The target is nitrate reductase from Cyanobacteriota, possibly a single domain of it.

Target sequence: MDFFSRTNLKADSAKVKQIKTWLTETLSLDETVTISLNQLTCHEPGCPPIETAIVIMEEAPKQYKIHKSIAEIERTDIEQLIEQ

Starting nanobody, numbered sequentially along the chain: ELQLVESGGGLVQAGGSLTVSCAASGDTSRVLVTGWSRQAPGKERELVAEIDLFGSTYYADTVKGRFTISRDNAKNTLYLQMNSLKPEDTAMYYCAAQLLDVDDSGRDHWGQGTQVTVSG

Every structure and binding outcome here is a computed prediction, and none comes from measurement.

## Variant 1: E50V, Y58I

In the binder's CDR2, E50 hydrogen-bonds to target S5, and Y58 rests against target H43. Would E50V with Y58I outcompete the starting design, our first reference?

Prediction: No, it would plausibly lose by a wide margin. No reliable pose emerges. Valine cannot make glutamate's hydrogen bonds, a likely cause, though Y58I may contribute.

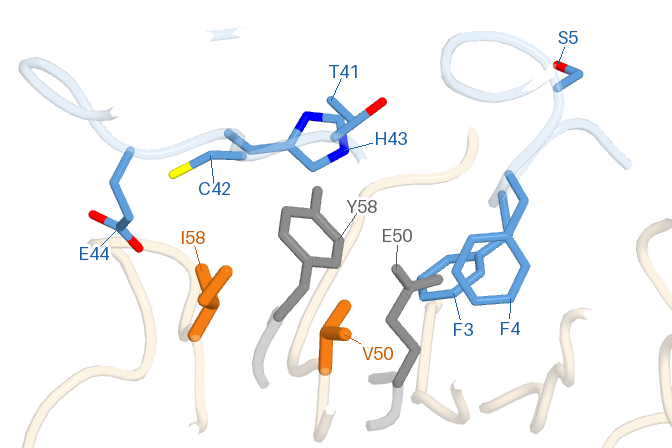
E50V and Y58I near target F4, S5 and H43, with old side chains gray, new ones orange and target residues blue. These views use one predicted model apiece and draw its polar contacts as dashes; some don't hold up in repeat predictions, and the text doesn't count them.

## Variant 2: E50L, L100I

Binder E50 bonds to target S5, while L100 in CDR3 touches target V55 and M57. How does E50L with L100I stack up against the reference?

Prediction: Far behind it, with no dependable placement on the target. Losing the polar group at binder position 50 is again the suspect, although neither substitution is tested alone.

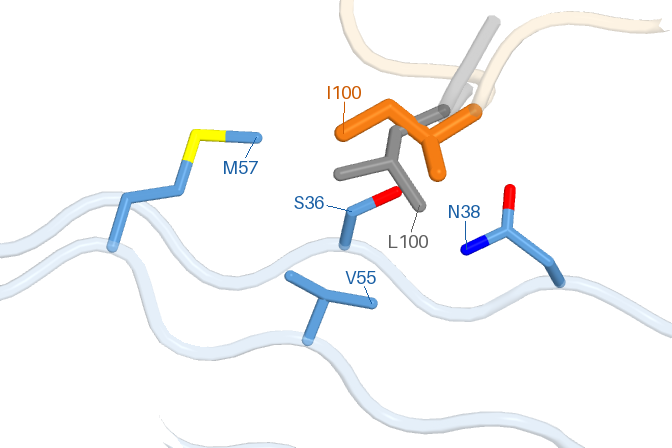
L100I beside target S36, N38, V55 and M57.

## Variant 3: L32D, L53Y

L32 in CDR1 lies against target N38 and L40, and L53 in CDR2 meets target Q63. Does L32D with L53Y improve, impair or maintain binding?

Prediction: It likely impairs binding severely. The pose becomes uncertain. A charge beside hydrophobic target L40 may be costly, as may the tyrosine's bulk.

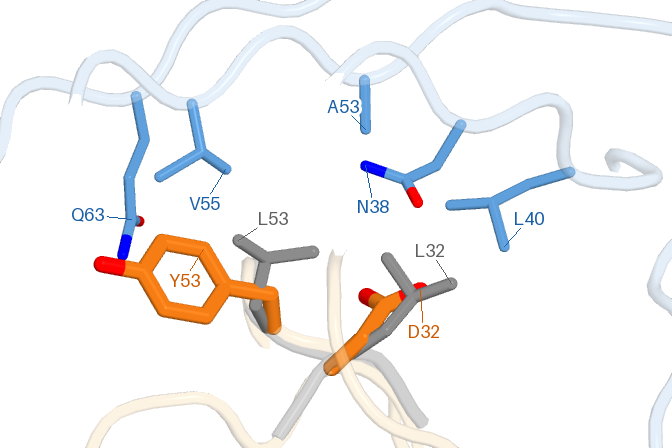
L32D and L53Y overlaid on the reference pose, near target N38, L40 and Q63.

## Variant 4: L100V, D108A

In CDR3, L100 touches target V55 and M57, and D108 touches target F4. Is binding gained or reduced with L100V and D108A?

Prediction: Gained, and this becomes the reference. V100 keeps leucine's partners and adds target S36 and N38, A108 meets target M1, and binder E50 gains a hydrogen bond to the target's F4 backbone. The shorter valine may sit better against the target's strands, but either substitution could be responsible.

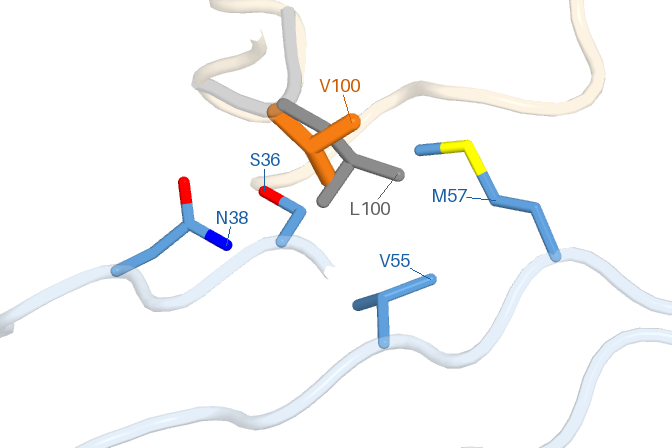
L100V among target S36, N38, V55 and M57.

## Variant 5: V100T, D101S

Binder V100 contacts target S36, N38, V55 and M57, while the neighboring D101 bonds through its backbone to target S36 and N38. Would V100T with D101S outcompete the reference?

Prediction: No, it would plausibly lose heavily. The pose shifts, with T100 keeping only target V55 and S101 bonding only to target S36. Swapping a methyl for a hydroxyl may loosen this partly hydrophobic contact.

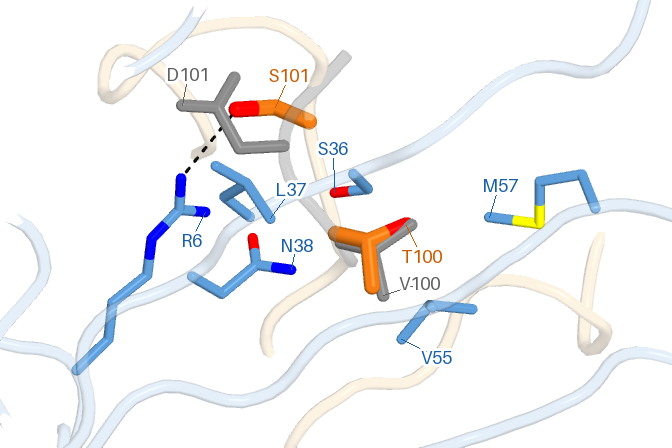
V100T and D101S near target S36, N38 and V55.

## Variant 6: E50W, A96L

Binder E50 hydrogen-bonds to target F4 and S5, and A96 in CDR3 sits against target F3. How does E50W with A96L compare with the reference?

Prediction: Far behind it. No convincing complex forms. Both side chains grow and may crowd the target's N-terminal loop, and tryptophan lacks glutamate's hydrogen-bond acceptors.

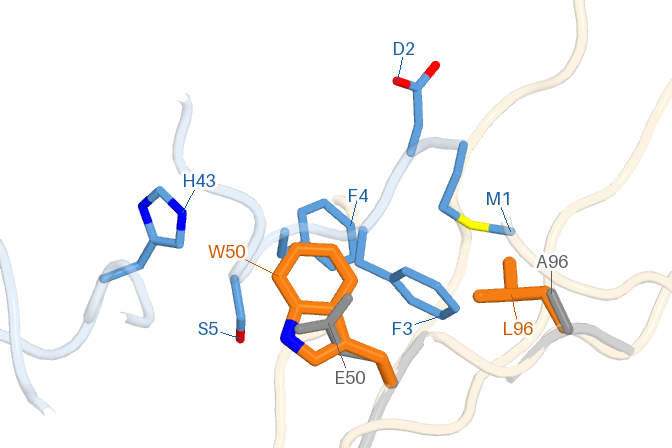
E50W and A96L overlaid on the reference pose, near target F3, F4 and S5.

## Variant 7: R30W, Y59M

R30 in CDR1 contacts target M57, while Y59 in CDR2 only grazes target F4. Does R30W with Y59M improve, impair or maintain binding?

Prediction: It likely maintains binding, so the reference stays. W30 spreads over target V55, M57 and P61, and M59 has no lasting contact. The contacts do not explain why the broader packing brings no gain.

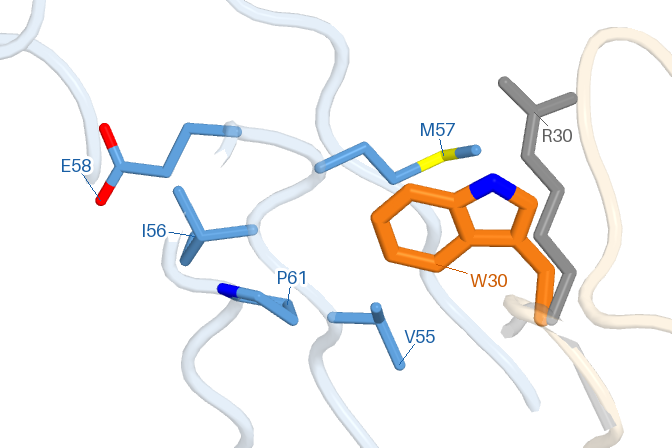
R30W beside target V55, M57 and P61.

## Variant 8: F54Y, D101R

F54 in CDR2 nestles against target A53, Q63, Y64 and K65, and binder D101 makes backbone bonds to target S36 and N38. Is binding gained or reduced with F54Y and D101R?

Prediction: Greatly reduced. R101 keeps the backbone bonds, but the pose shifts, and Y54 leaves target Q63 while bonding to the target's Y64 backbone. The hydroxyl may displace the ring, or arginine may be repelled by target R6.

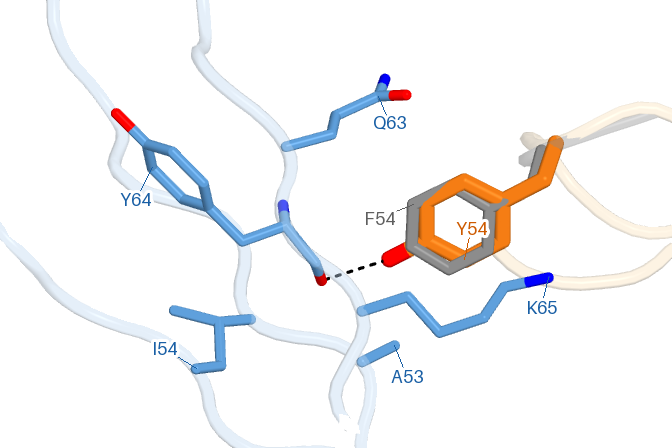
F54Y beside target A53, Q63, Y64 and K65.

## Variant 9: V100Y, V102P

In CDR3, V100 touches target S36, N38, V55 and M57, and V102 touches target T34 and M57. Would V100Y with V102P outcompete the reference?

Prediction: No, it would plausibly lose. P102 keeps the same partners, but Y100 loses target N38 and the binder moves. Tyrosine's bulk or proline's rigidity may reseat the loop.

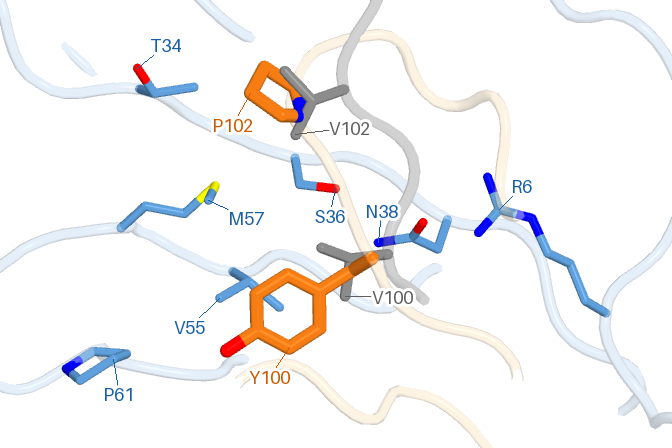
V100Y and V102P near target T34, S36, N38 and M57.

## Variant 10: E50I, F54L

In CDR2, E50 bonds to target F4 and S5, while F54 covers target A53 and Q63 through K65. How does E50I with F54L stack up against the reference?

Prediction: Far behind it, without a trustworthy pose. Removing the carboxylate and the aromatic ring probably weakens two anchors at once.

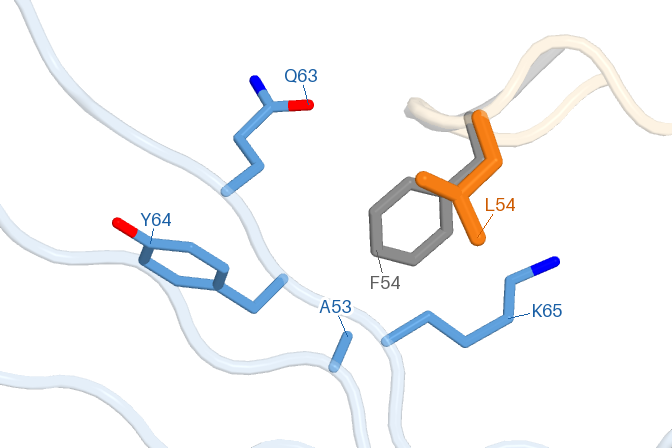
F54L overlaid on the reference pose, near target A53, Q63, Y64 and K65.

## Variant 11: D52L, Y59R

In CDR2, D52 lies near the similarly charged target E51, and Y59 brushes target F4. Does D52L with Y59R improve, impair or maintain binding?

Prediction: It likely maintains binding, and neither substitution is kept. L52 contacts target S5, and R59 remains peripheral. The repulsion removed may have cost little to begin with.

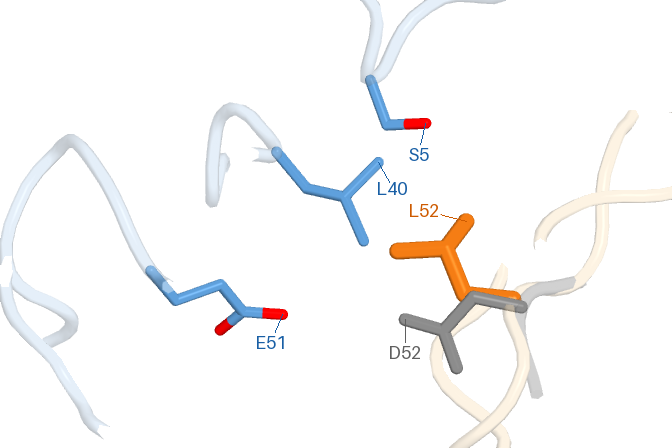
D52L near target S5, L40 and E51.

## Variant 12: V33M, Q98R

V33 in CDR1 and Q98 in CDR3 both touch target F3. Is binding gained or reduced with V33M and Q98R?

Prediction: Reduced. Both leave target F3, and R98 bonds to the target's Q39 backbone but lies against target R6. The pose shifts, and binder E50 loses its bonds to the target backbone. Repulsion between the arginines is a plausible contributor.

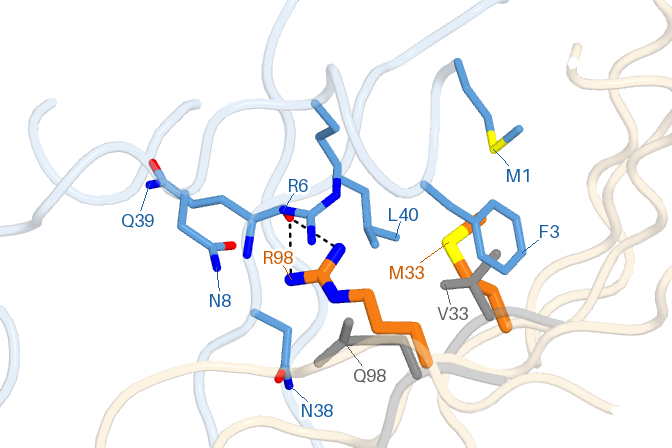
Q98R and V33M near target F3, R6, Q39 and L40.

## Variant 13: Y58L, Q98L

Binder Y58 rests on target F4 and H43, and binder Q98 on target F3. Would Y58L with Q98L outcompete the reference?

Prediction: Yes, plausibly, and it becomes the reference. L58 keeps tyrosine's partners, while L98 touches target R6 as well as F3. Leucine may suit the phenyl ring and arginine's aliphatic stem without adding charge, though the two substitutions are not separated.

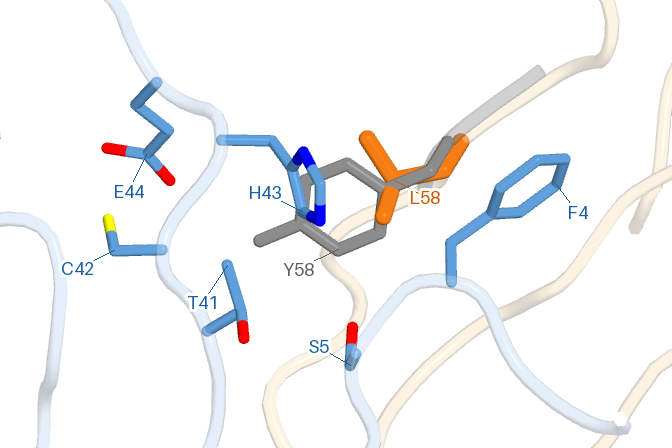
Y58L beside target F4 and H43.

## Variant 14: F54Y, L58M

In CDR2, F54 contacts target A53 and Q63 through K65, and L58 contacts target F4 and H43. How does F54Y with L58M compare with the reference?

Prediction: Far behind it. M58 retains its partners, but Y54 bonds to the target's Y64 backbone and packs only against target K65. Binder D101 also loses its backbone bonds. Together with variant 8, this suggests that the hydroxyl disturbs how the ring sits.

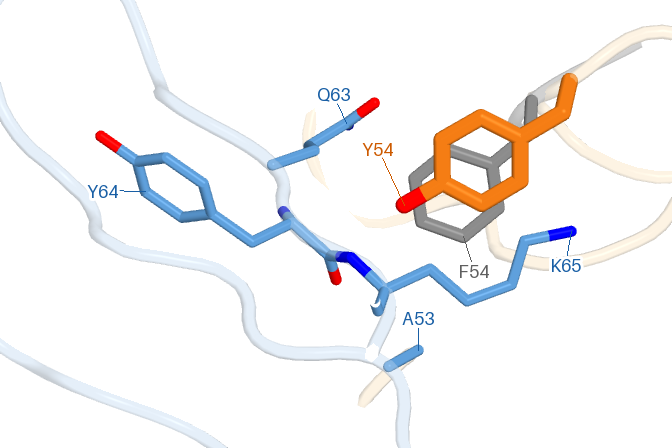
F54Y near target A53, Q63, Y64 and K65.

## Variant 15: L58D, A96G

Binder L58 touches target F4 and H43, and binder A96 touches target F3. Does L58D with A96G improve, impair or maintain binding?

Prediction: It likely impairs binding. D58 keeps only target H43, and G96 leaves target F3, just grazing F4. Less nonpolar cover for these two phenylalanines probably accounts for the loss.

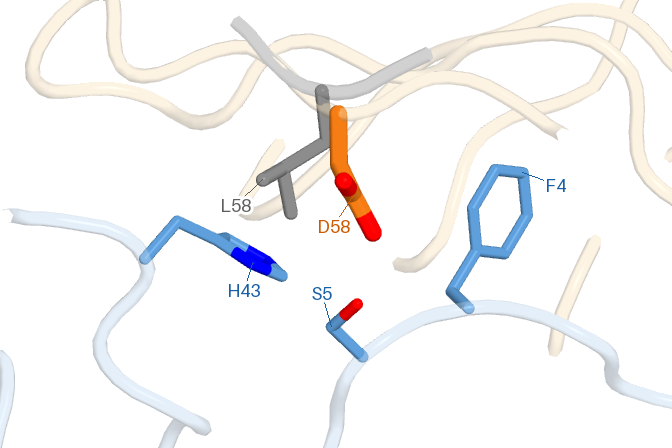
L58D near target F4, S5 and H43.

## Variant 16: R30V, A108D

Binder R30 now only brushes target M57, and binder A108 has glancing contact with target D2, F3 and R6. Is binding gained or reduced with R30V and A108D?

Prediction: Gained, making this the reference. V30 settles on target V55 and P61, the restored D108 forms a salt bridge with target R6, and binder R107 gains a hydrogen bond to target N38. Packing and charge pairing may both help, and alanine at 108 may have added little in variant 4.

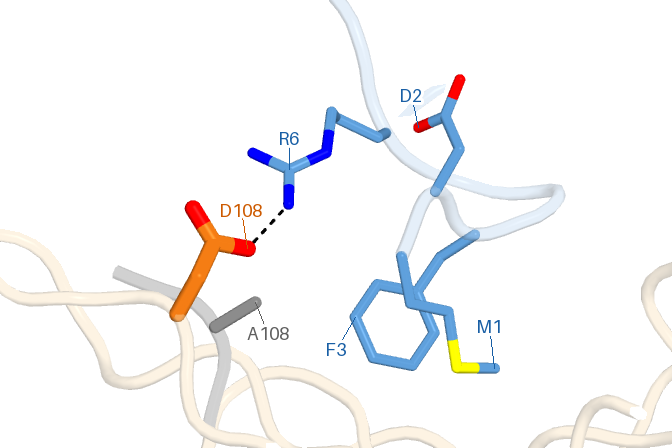
A108D near target D2, F3 and R6.

## Variant 17: F54T, R107L

Binder F54 lies across target A53 and Q63 through K65, and R107 in CDR3 bonds to target N38. Would F54T with R107L outcompete the reference?

Prediction: No, it would plausibly lose by far. T54 reaches only target K65, hydrogen-bonding to it, and L107 makes no stable contact. Threonine is probably too small to replace the ring, and the lost arginine bond may add to the cost.

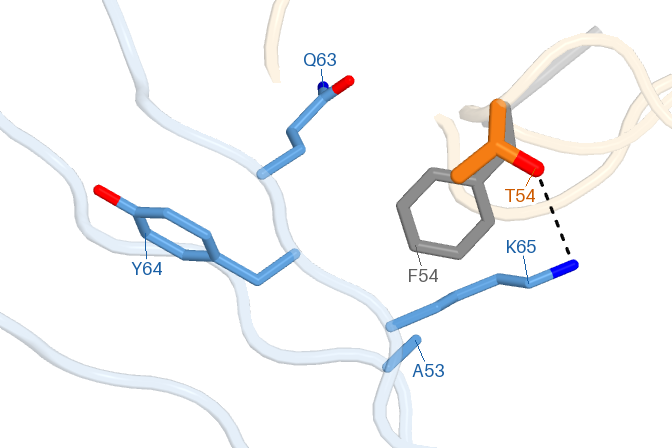
F54T beside target A53, Q63, Y64 and K65.

## Variant 18: L32R, G35D

In CDR1, L32 contacts target N38 and L40, and G35 lightly touches target F3. How does L32R with G35D stack up against the reference?

Prediction: Far behind it, with no well-defined pose. As in variant 3, charge beside hydrophobic target residues is a likely problem, and there may be no room for a side chain at binder position 35.

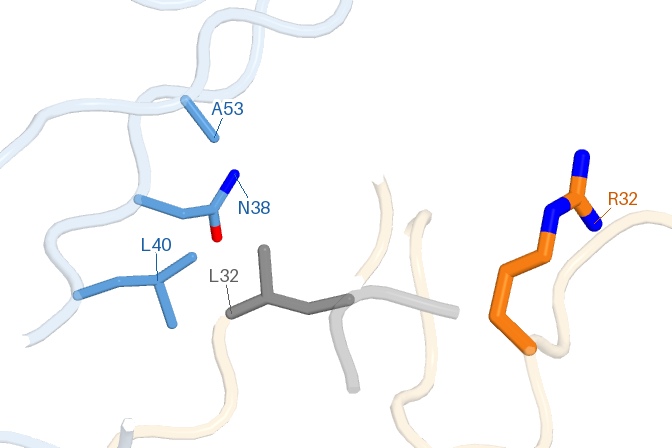
L32R overlaid on the reference pose, near target N38, L40 and A53.

## What the predictions favor

The best design is variant 16, predicted to bind far better than the start. It carries R30V, Y58L, Q98L and L100V.

Final sequence: ELQLVESGGGLVQAGGSLTVSCAASGDTSVVLVTGWSRQAPGKERELVAEIDLFGSTLYADTVKGRFTISRDNAKNTLYLQMNSLKPEDTAMYYCAALLVDVDDSGRDHWGQGTQVTVSG

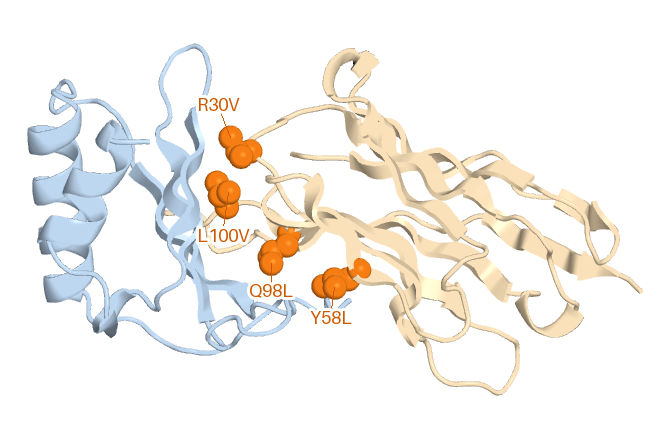
The final complex, with the target pale blue, the binder pale orange and side chains that differ from the start as orange spheres.

Because substitutions come in pairs, preferences at single positions are inferences. The predictions most consistently favor three binder residues: glutamate at 50, hydrogen-bonding to target F4 and S5; phenylalanine at 54, against target A53 and Q63 through K65; and leucine at 32, on target N38 and L40.

Around target F3 and F4, they favor modest nonpolar side chains, namely binder V33, L58, A96 and L98. Along the target's strands, they favor valine at binder positions 30 and 100, with binder D101's backbone bonded to target S36 and N38. Binder D108 supplies a negative charge for target R6, and binder R107 a hydrogen bond for target N38.

On the binder, the predictions argue against hydrophobic replacements at 50, tyrosine or smaller residues at 54, charge at 32, aspartate at 58, arginine at 98, and polar or bulky residues at 100.